Student: Here are the two sequences. The first is the target, the head decoration protein from Acinetobacter, possibly one domain of it: MVKSYVKKQVTSDWLAEELDGNHRPSRENVIIAVDQSLVDGQVVSYNSNKEIQAYSGAVSEVAAGIYTGKSVTTDSSNTANGVIVARIAKVVAENLVFKDGLTAGQEAAALDDLAKINITLVRLAYLA
Student: The second is the starting binder, a nanobody: QVQLQESGGGLVQPGGSLRLSCAASGRTDGIRYGSWFRQAPGKEREFVATATWRLGYTFYADSVQGRFTVSRDNAKNTVYLQMNSLKPEDTAVYYCAIVERISRSYLAYYWGQGTQVTVSS

Computed backbone of the complex, before any changes:
Amino acid sequence: MVKSYVKKQVTSDWLAEELDGNHRPSRENVIIAVDQSLVDGQVVSYNSNKEIQAYSGAVSEVAAGIYTGKSVTTDSSNTANGVIVARIAKVVAENLVFKDGLTAGQEAAALDDLAKINITLVRLAYLA
Amino acid sequence: QVQLQESGGGLVQPGGSLRLSCAASGRTDGIRYGSWFRQAPGKEREFVATATWRLGYTFYADSVQGRFTVSRDNAKNTVYLQMNSLKPEDTAVYYCAIVERISRSYLAYYWGQGTQVTVSS
């Protein structure tokens, strides 16, 4: 019989492994740009002001990491503080969140960018 | 709601082959990946293989690498497990699991009822 359930995504659903340490060496404190709506597991890039935005798949855009934490929304006037996983981690790619409307090729390009900063793919070894 | 239909199990001799299917129906727009797990009597459920939906990546347990092939047909919303060179140790109930992203913040997890695979002479 099907044992379906629905859960809110938390960081442990996509982040399988990161560098060990209390200071969380895989993570980085960042400034989130205005006009953003990010959720836990959202793939992100830096804008020209070195602030975090949702990865949009533009031709020269480079994915810089994955947002971790509670959902955050910024208005047109105010930035916010946030945290991303920015290096040396293993993630469940299929549980990452992308901006609506990206093609499979744009998602693959983002994953390739993440691999270059040692954020590599794994699948969950256990489904509860 | 997603419904899963598993098929293809049965009795086979060592060295034989079986092909399992897991067809997803109902709301299927958000399927992210499909996986196969198995459980032998008295043992914990263990991972066998995963196929990802959009990009087609595959992952395998060490015990089946090179013998089993997982694939998917996005048009039919179906995950397959081709099992070759079967061994008595592969005897188990095989379960399909499907993960669907139903919103930016929410995931749904679905399990099939299981199909028995028995490898014996």
Student: Where do they meet?

Tutor: Both chains are numbered sequentially as shown, so binder positions may differ from standard antibody schemes. The binder's CDR3 runs beside a strand near the target's start, with backbone-to-backbone hydrogen bonds to target Y5, K7 and Q9. CDR1 sits by target E94. CDR2 reaches a helix containing target A104, E107 and A108, and also the target's tail around L121 and R123. The structures are computed models, and every effect on binding described here comes from a calculated score of the interface, not from an experiment.

Student: The first round makes three changes: T52Y in CDR2, with E100P and A108L in CDR3. What did the old residues do?

Tutor: T52 rests on target E94, A108 only grazes target Y5 and V6, and E100 has no steady contact. Together, the changes are predicted to impair binding severely, so the baseline stays. The variant's model is too uncertain to read new contacts. Crowding is a possible reason, since tyrosine and leucine are bulkier than the residues they replace, but the trio cannot be separated.

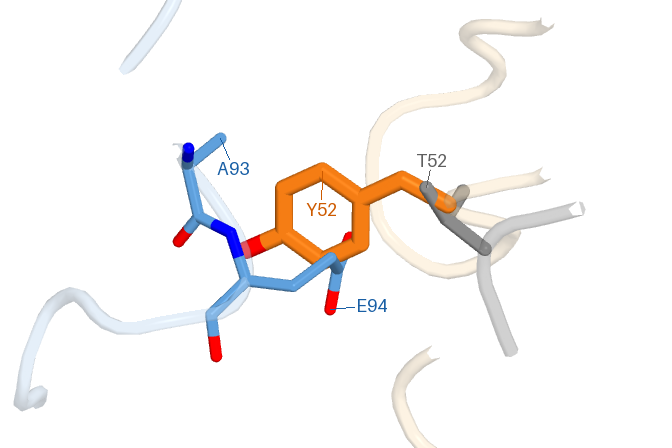
T52Y laid onto the starting design's pose near target A93 and E94, with the old side chain gray, the new one orange and the target's residues blue. Each close-up shows one of several predicted models, with close polar atoms joined by dashes; the description keeps to bonds found in a majority of the models.

Student: From the same baseline, the next round combines R32Y in CDR1 with I102M and L107E in CDR3. What is at stake?

Tutor: R32's side chain hydrogen-bonds to the backbone of target E94, I102 rests on target V6, and L107 pairs backbone to backbone with target K7. This variant is predicted to bind far worse, and the baseline is kept. Again, no new contacts can be read reliably. Losing arginine's positive charge beside acidic E94 may contribute, though nothing here isolates it from the other two changes.

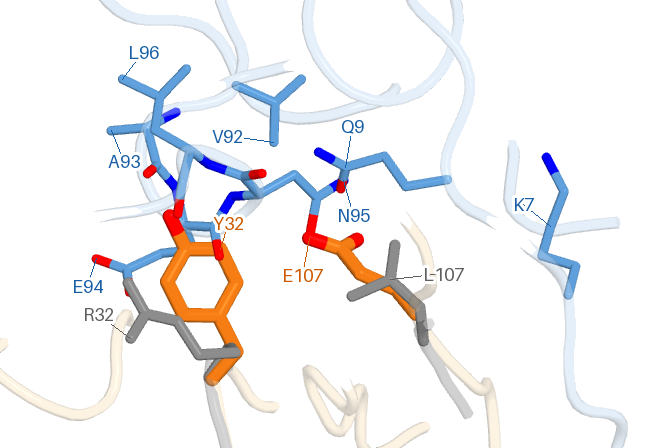
L107E and R32Y laid onto the earlier design's pose, with target K7, Q9, V92, A93, E94, N95 and L96.

Student: What about Y57N alone, in CDR2?

Tutor: Y57 lies against target L121. The change is predicted to leave binding about the same, so it is not carried forward. N57 just grazes L121, while nearby T52 gains a hydrogen bond to target E94. Perhaps that new bond offsets the smaller side chain's lost contact.

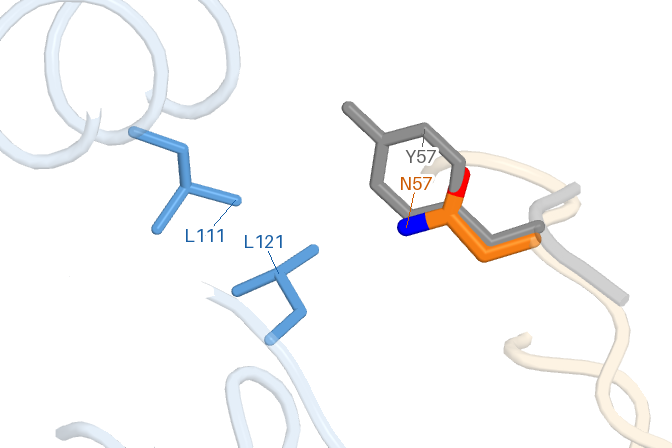
Y57N beside target L111 and L121.

Student: The next round has R32N in CDR1, L55I in CDR2 and A97Y in CDR3. What do those positions touch?

Tutor: R32 has its hydrogen bond to the backbone of target E94, L55 sits on target A104 and A108, and A97 lightly brushes target L127. Binding is predicted to be much worse, and the baseline does not move. The new contacts are unresolved. Asparagine, like the earlier tyrosine, removes the charge at position 32, which may matter, but the other two changes could be responsible instead.

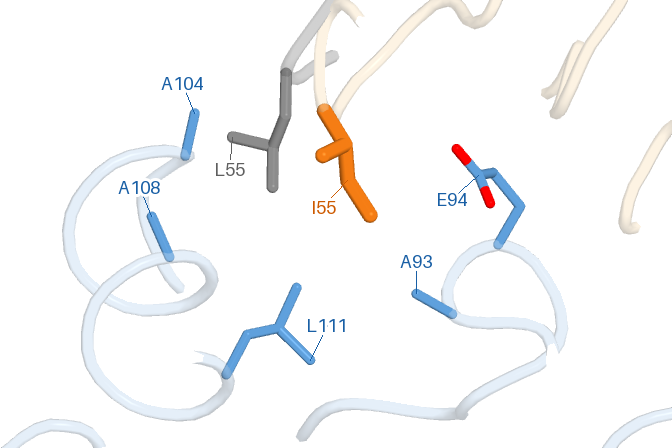
L55I beside target A93, E94, A104, A108 and L111.

Student: Now one change in CDR3, Y106N. What did the tyrosine contribute?

Tutor: Its side chain covers target V6, K7 and K8. The swap is predicted to impair binding, so Y106 remains. The model gives no dependable view of N106, but asparagine is smaller and has no aromatic ring, so it probably covers this strand less well.

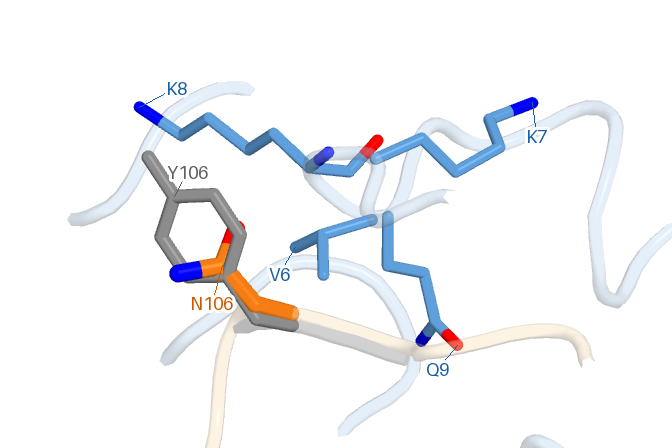
Y106N beside target V6, K7, K8 and Q9.

Student: And Y109R, also in CDR3?

Tutor: Y109 pairs backbone to backbone with target Y5, while its ring rests on target Y5, K7 and L127. With arginine there, the design is predicted to bind worse, and the baseline is unchanged. The new contacts cannot be read with confidence. A likely reason is the loss of the aromatic ring that lay across those three residues.

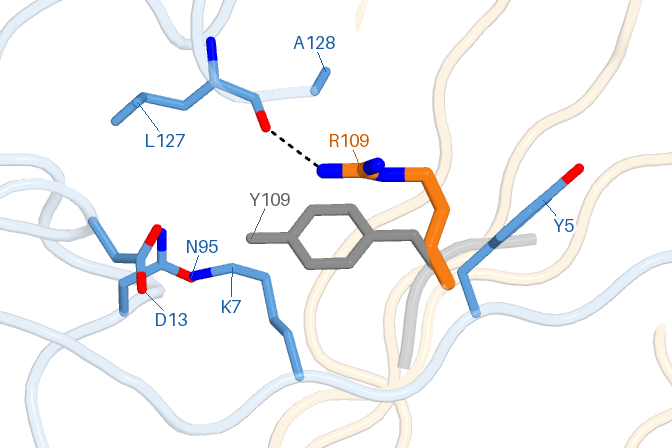
Y109R beside target Y5, K7, D13, N95, L127 and A128.

Student: Back to CDR1, with Y33K. What does Y33 touch?

Tutor: It leans on target E94. This change is predicted to improve binding, and K33 joins the baseline. The lysine still leans on E94 and adds a salt bridge to it; elsewhere, framework residue Q113 gains a hydrogen bond to the backbone of target M1. Opposite charges meeting at E94 probably explain at least part of the gain.

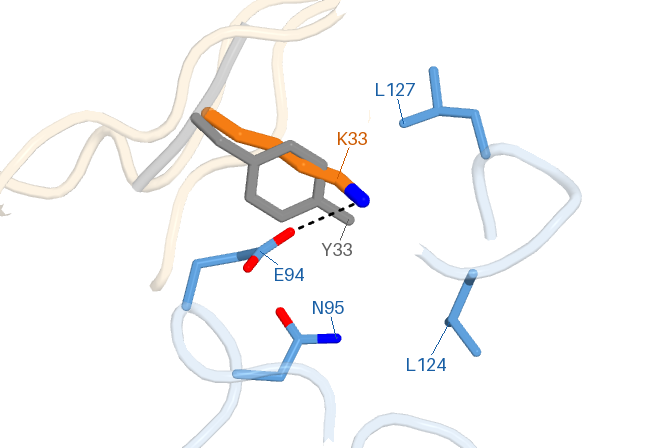
Y33K beside target E94, N95, L124 and L127.

Student: On that new baseline, what does Y110R do, near the end of CDR3?

Tutor: Y110 sits against target V2 and S4. Replacing it is predicted to improve binding again, so R110 is carried forward. Yet R110 itself just skims S4. Other contacts shift: K33 gains a hydrogen bond to the backbone of target Y126, framework R45 reaches target V2, and F47 moves from target R123 to A125, while T52 loses its contact with E94. These mixed changes don't clearly explain the gain.

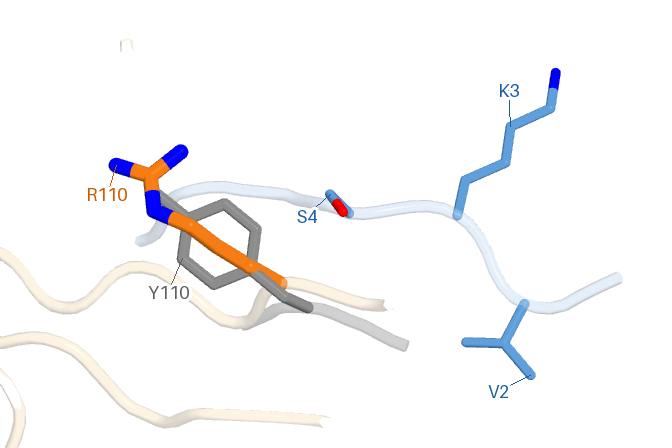
Y110R beside target V2, K3 and S4.

Student: The next round changes R54N in CDR2 and both V99A and Y106E in CDR3. What were the old contacts?

Tutor: R54 forms a salt bridge with target E107, hydrogen-bonds to the backbone of target L102 and rests on A104. V99 grazes target N95 and L127, and Y106 covers target V6, K7 and K8. The set is predicted to impair binding badly, leaving the baseline as it was. N54 makes only faint contact with A104 and E107, A99 touches L127 lightly, and E106 keeps only V6. Asparagine has no charge to offer E107, a plausible cost, but the round does not isolate it.

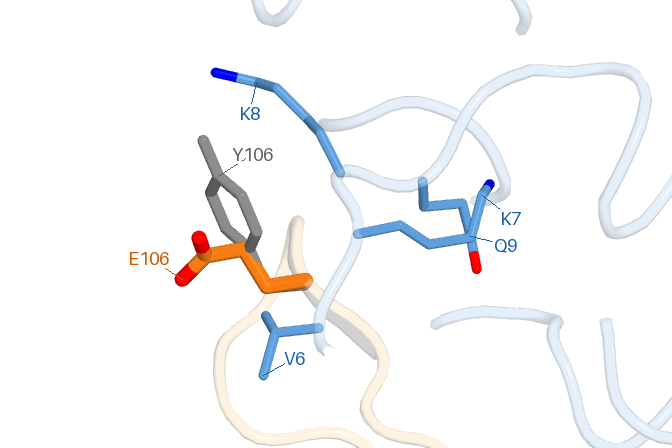
Y106E beside target V6, K7, K8 and Q9.

Student: Next come two CDR2 changes together, Y57R and F59D. What do the aromatic residues hold?

Tutor: Y57 rests on target L121, and F59 on target R123. The pair is predicted to improve binding and becomes part of the baseline. R57 now forms a salt bridge with target E94 and touches L121 and L124. D59 forms one with target R123, hydrogen-bonds to the backbone of A125 and touches L124 and A125. K33 gives up its own salt bridge with E94. Matching each charge with its opposite is the likely benefit, although the two changes are not tested apart.

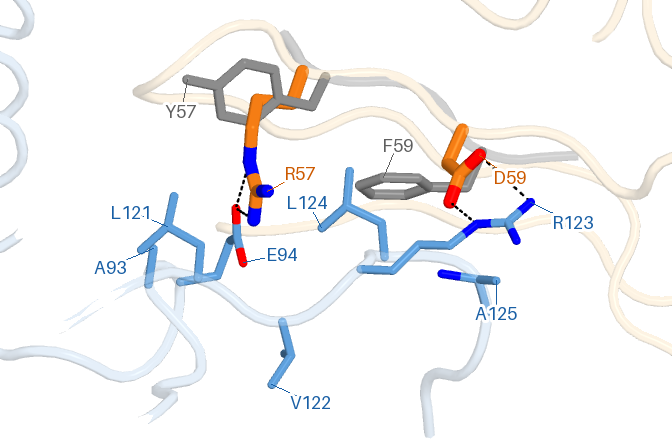
F59D and Y57R beside target A93, E94, L121, V122, R123, L124 and A125.

Student: Then T52H in CDR2, with Y109T and R110Y in CDR3?

Tutor: T52 touches target E94 and L124, Y109 pairs with target Y5's backbone and rests on Y5 and K7, and R110 lies on target S4. The trio is predicted to bind far worse, so none of it is kept. H52 holds the same contacts as T52, and Y110 touches V2 and S4. T109 retains the backbone pairing but loses the side-chain contacts, while R57 loses its salt bridge with E94. Threonine's lack of an aromatic ring may be part of the problem, as with arginine at 109.

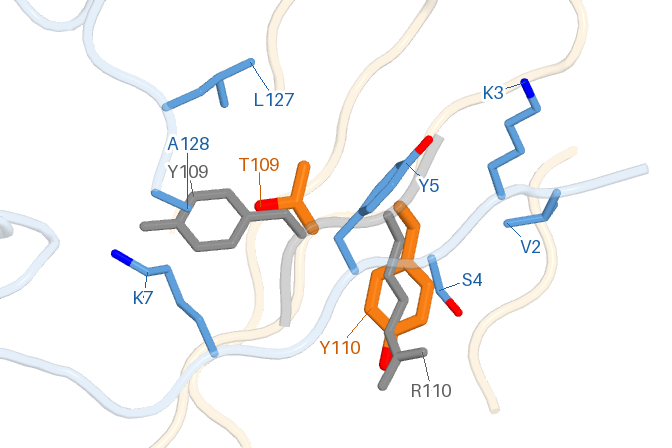
Y109T and R110Y beside target V2, K3, S4, Y5, K7, L127 and A128.

Student: How about R32S in CDR1 with R104Y and Y106F in CDR3?

Tutor: In the current baseline, R32 only grazes target E94. R104 hydrogen-bonds to target S37, through both side chain and backbone, and to Q42, and it lies on V39. Y106 covers V6, K7 and K8. Together the changes are predicted to impair binding strongly, and the baseline holds. S32 touches nothing steadily, and F106 keeps all of Y106's contacts. Y104 rests on V39 and V97 and bonds to the backbone of target D100, but loses S37 and Q42. That lost polar network is a plausible cause, not a proven one.

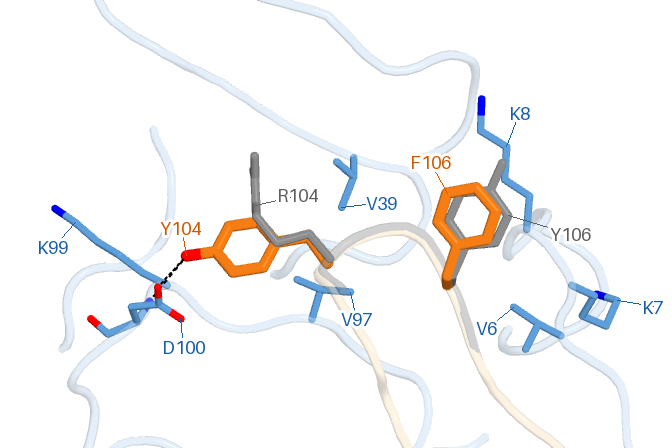
R104Y and Y106F beside target V6, K7, K8, V39, V97, K99 and D100.

Student: What if D59 in CDR2 becomes glutamate, D59E?

Tutor: D59 has its salt bridge with target R123, a hydrogen bond to the backbone of A125, and contacts with R123, L124 and A125. Binding is predicted to be about the same, so aspartate stays. E59 keeps the salt bridge and bonds to the backbones of L124 and A125. Both residues carry the same negative charge, which probably explains the small difference.

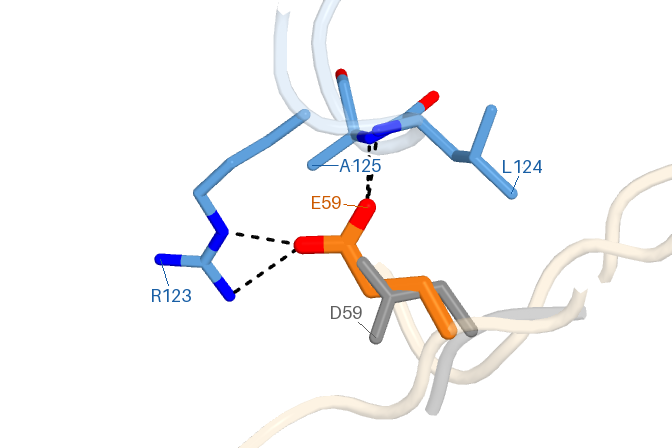
D59E beside target R123, L124 and A125.

Student: And L55H, also in CDR2?

Tutor: L55 sits on target A108 and L111. The prediction shows essentially no change in binding, and leucine remains in the baseline. H55 keeps L111 but trades A108 for E107. Histidine is more polar, so touching acidic E107 may make up for the lost greasy contact.

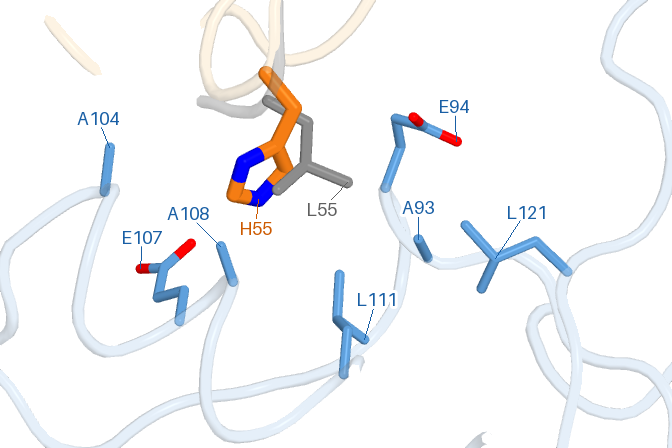
L55H beside target A93, E94, A104, E107, A108, L111 and L121.

Student: The next round joins K33F in CDR1 with V99Y and R110L in CDR3. What do the current residues do?

Tutor: K33 leans on target E94, V99 grazes target N95, and R110 lies on target S4. This combination is predicted to bind much worse, so all three changes are dropped. F33 touches E94 and L127, Y99 still grazes N95, and L110 touches V2 and S4. Elsewhere, Y109 loses its contact with K7. Removing lysine's positive charge beside E94 may hurt, but the three changes remain entangled.

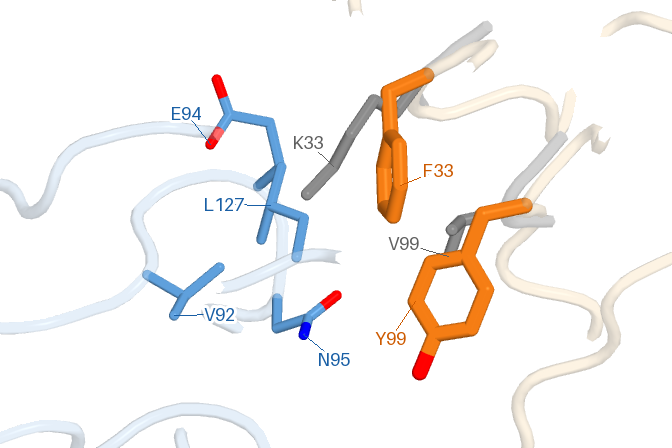
K33F and V99Y beside target V92, E94, N95 and L127.

Student: Now T50S in CDR2, with V99L and R110T in CDR3?

Tutor: T50 rests on target L124, V99 grazes N95, and R110 lies on S4. The trio is predicted to improve binding, and all three changes enter the baseline. S50 keeps L124, L99 lightly touches E94 and N95, and T110 hydrogen-bonds to S4. Framework residue Q1 also bonds to S4 and rests on V6, while K33 bonds to the backbone of L124. The added polar contacts around S4 may help, but no single change can claim the gain.

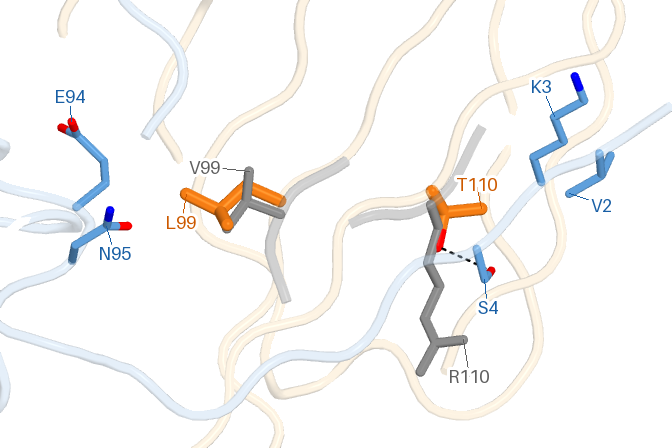
R110T and V99L beside target V2, K3, S4, E94 and N95.

Student: From there, R32Q and S35G, both in CDR1?

Tutor: R32 grazes target E94, and S35 has no steady target contact. The pair is predicted to impair binding severely, so the baseline stands. Q32 still grazes E94, and G35 touches nothing. Other contacts disappear: Q1 with V6, K33 with the backbone of L124, and F47 with A125. The contacts at the changed positions don't explain so large a drop, and the two changes cannot be told apart.

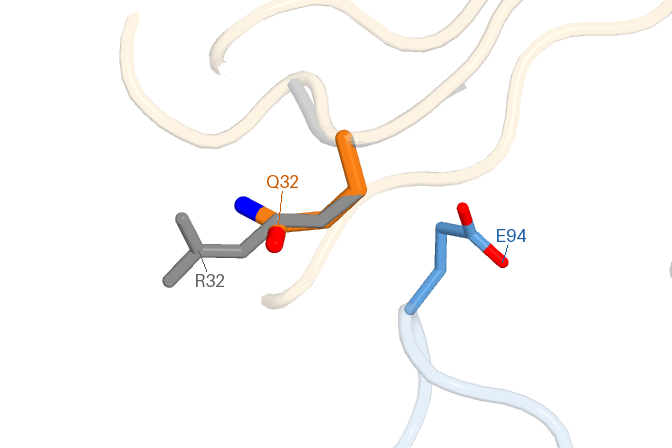
R32Q beside target E94.

Student: And S50M in CDR2 with Y106S in CDR3?

Tutor: S50 rests on target L124, and Y106 covers K7 and K8. Binding is predicted to be far worse, and neither change is kept. M50 touches L124 and gains A125, while S106 merely skims K7, K8 and Q9. Serine is much smaller than tyrosine, so lost cover over the lysines is a reasonable suspicion, in line with Y106N, though S50M could also contribute.

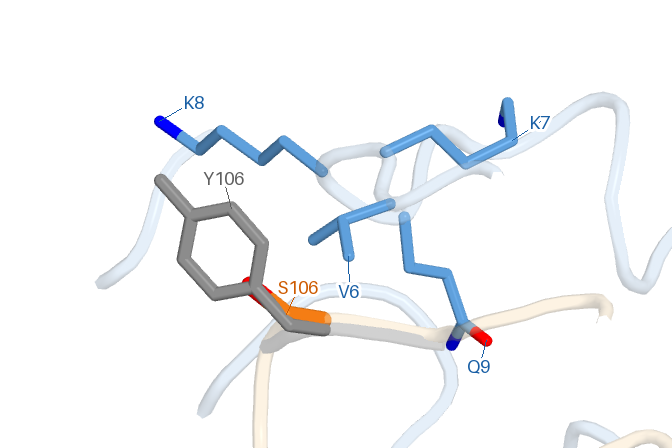
Y106S beside target V6, K7, K8 and Q9.

Student: Which design is the overall best, then?

Tutor: It is the baseline that includes T50S, V99L and R110T. It differs from the start by Y33K, T50S, Y57R, F59D, V99L and Y110T, and is predicted to bind much better: QVQLQESGGGLVQPGGSLRLSCAASGRTDGIRKGSWFRQAPGKEREFVASATWRLGRTDYADSVQGRFTVSRDNAKNTVYLQMNSLKPEDTAVYYCAILERISRSYLAYTWGQGTQVTVSS

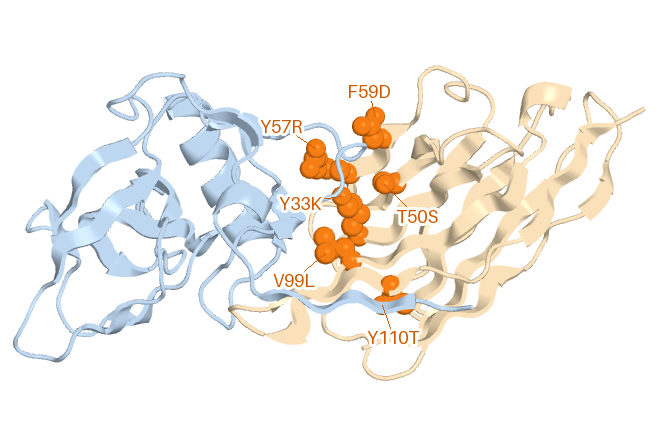
The whole final complex, with the target pale blue, the binder pale orange and the side chains that differ from the start shown as orange spheres.

Student: So what does this target want from a binder?

Tutor: The predictions favor matching its charges. Near target E94 they favor positive side chains: lysine at 33, which helps on its own, and arginine at 57, tested only alongside F59D. R32 is best left alone, since all four replacements sit in losing groups, though none was tested singly. Facing target R123, position 59 suits an acid, and aspartate and glutamate come out about equal.

In CDR3, keep tyrosine at 106 and 109, where broad aromatic side chains cover the strand around K7. Single changes at both are predicted to hurt. Even Y106F appears in a losing group, despite keeping its contacts. R104, which reaches S37 and Q42, and R54, which meets E107, also look worth keeping, but their replacements were tested only in groups.

Position 110, beside S4, seems to prefer a polar side chain: arginine alone beats tyrosine, and threonine arrives in a winning group, whereas leucine appears in a losing one. Position 55 is more forgiving, since histidine does about as well as leucine.

What to avoid, then, is stripping positive charge from around E94 or shrinking the aromatic cover over K7 and K8. Touching the right residue isn't enough either, because several variants keep their contacts and are still predicted to bind worse. Whether any of these designs really binds remains unknown.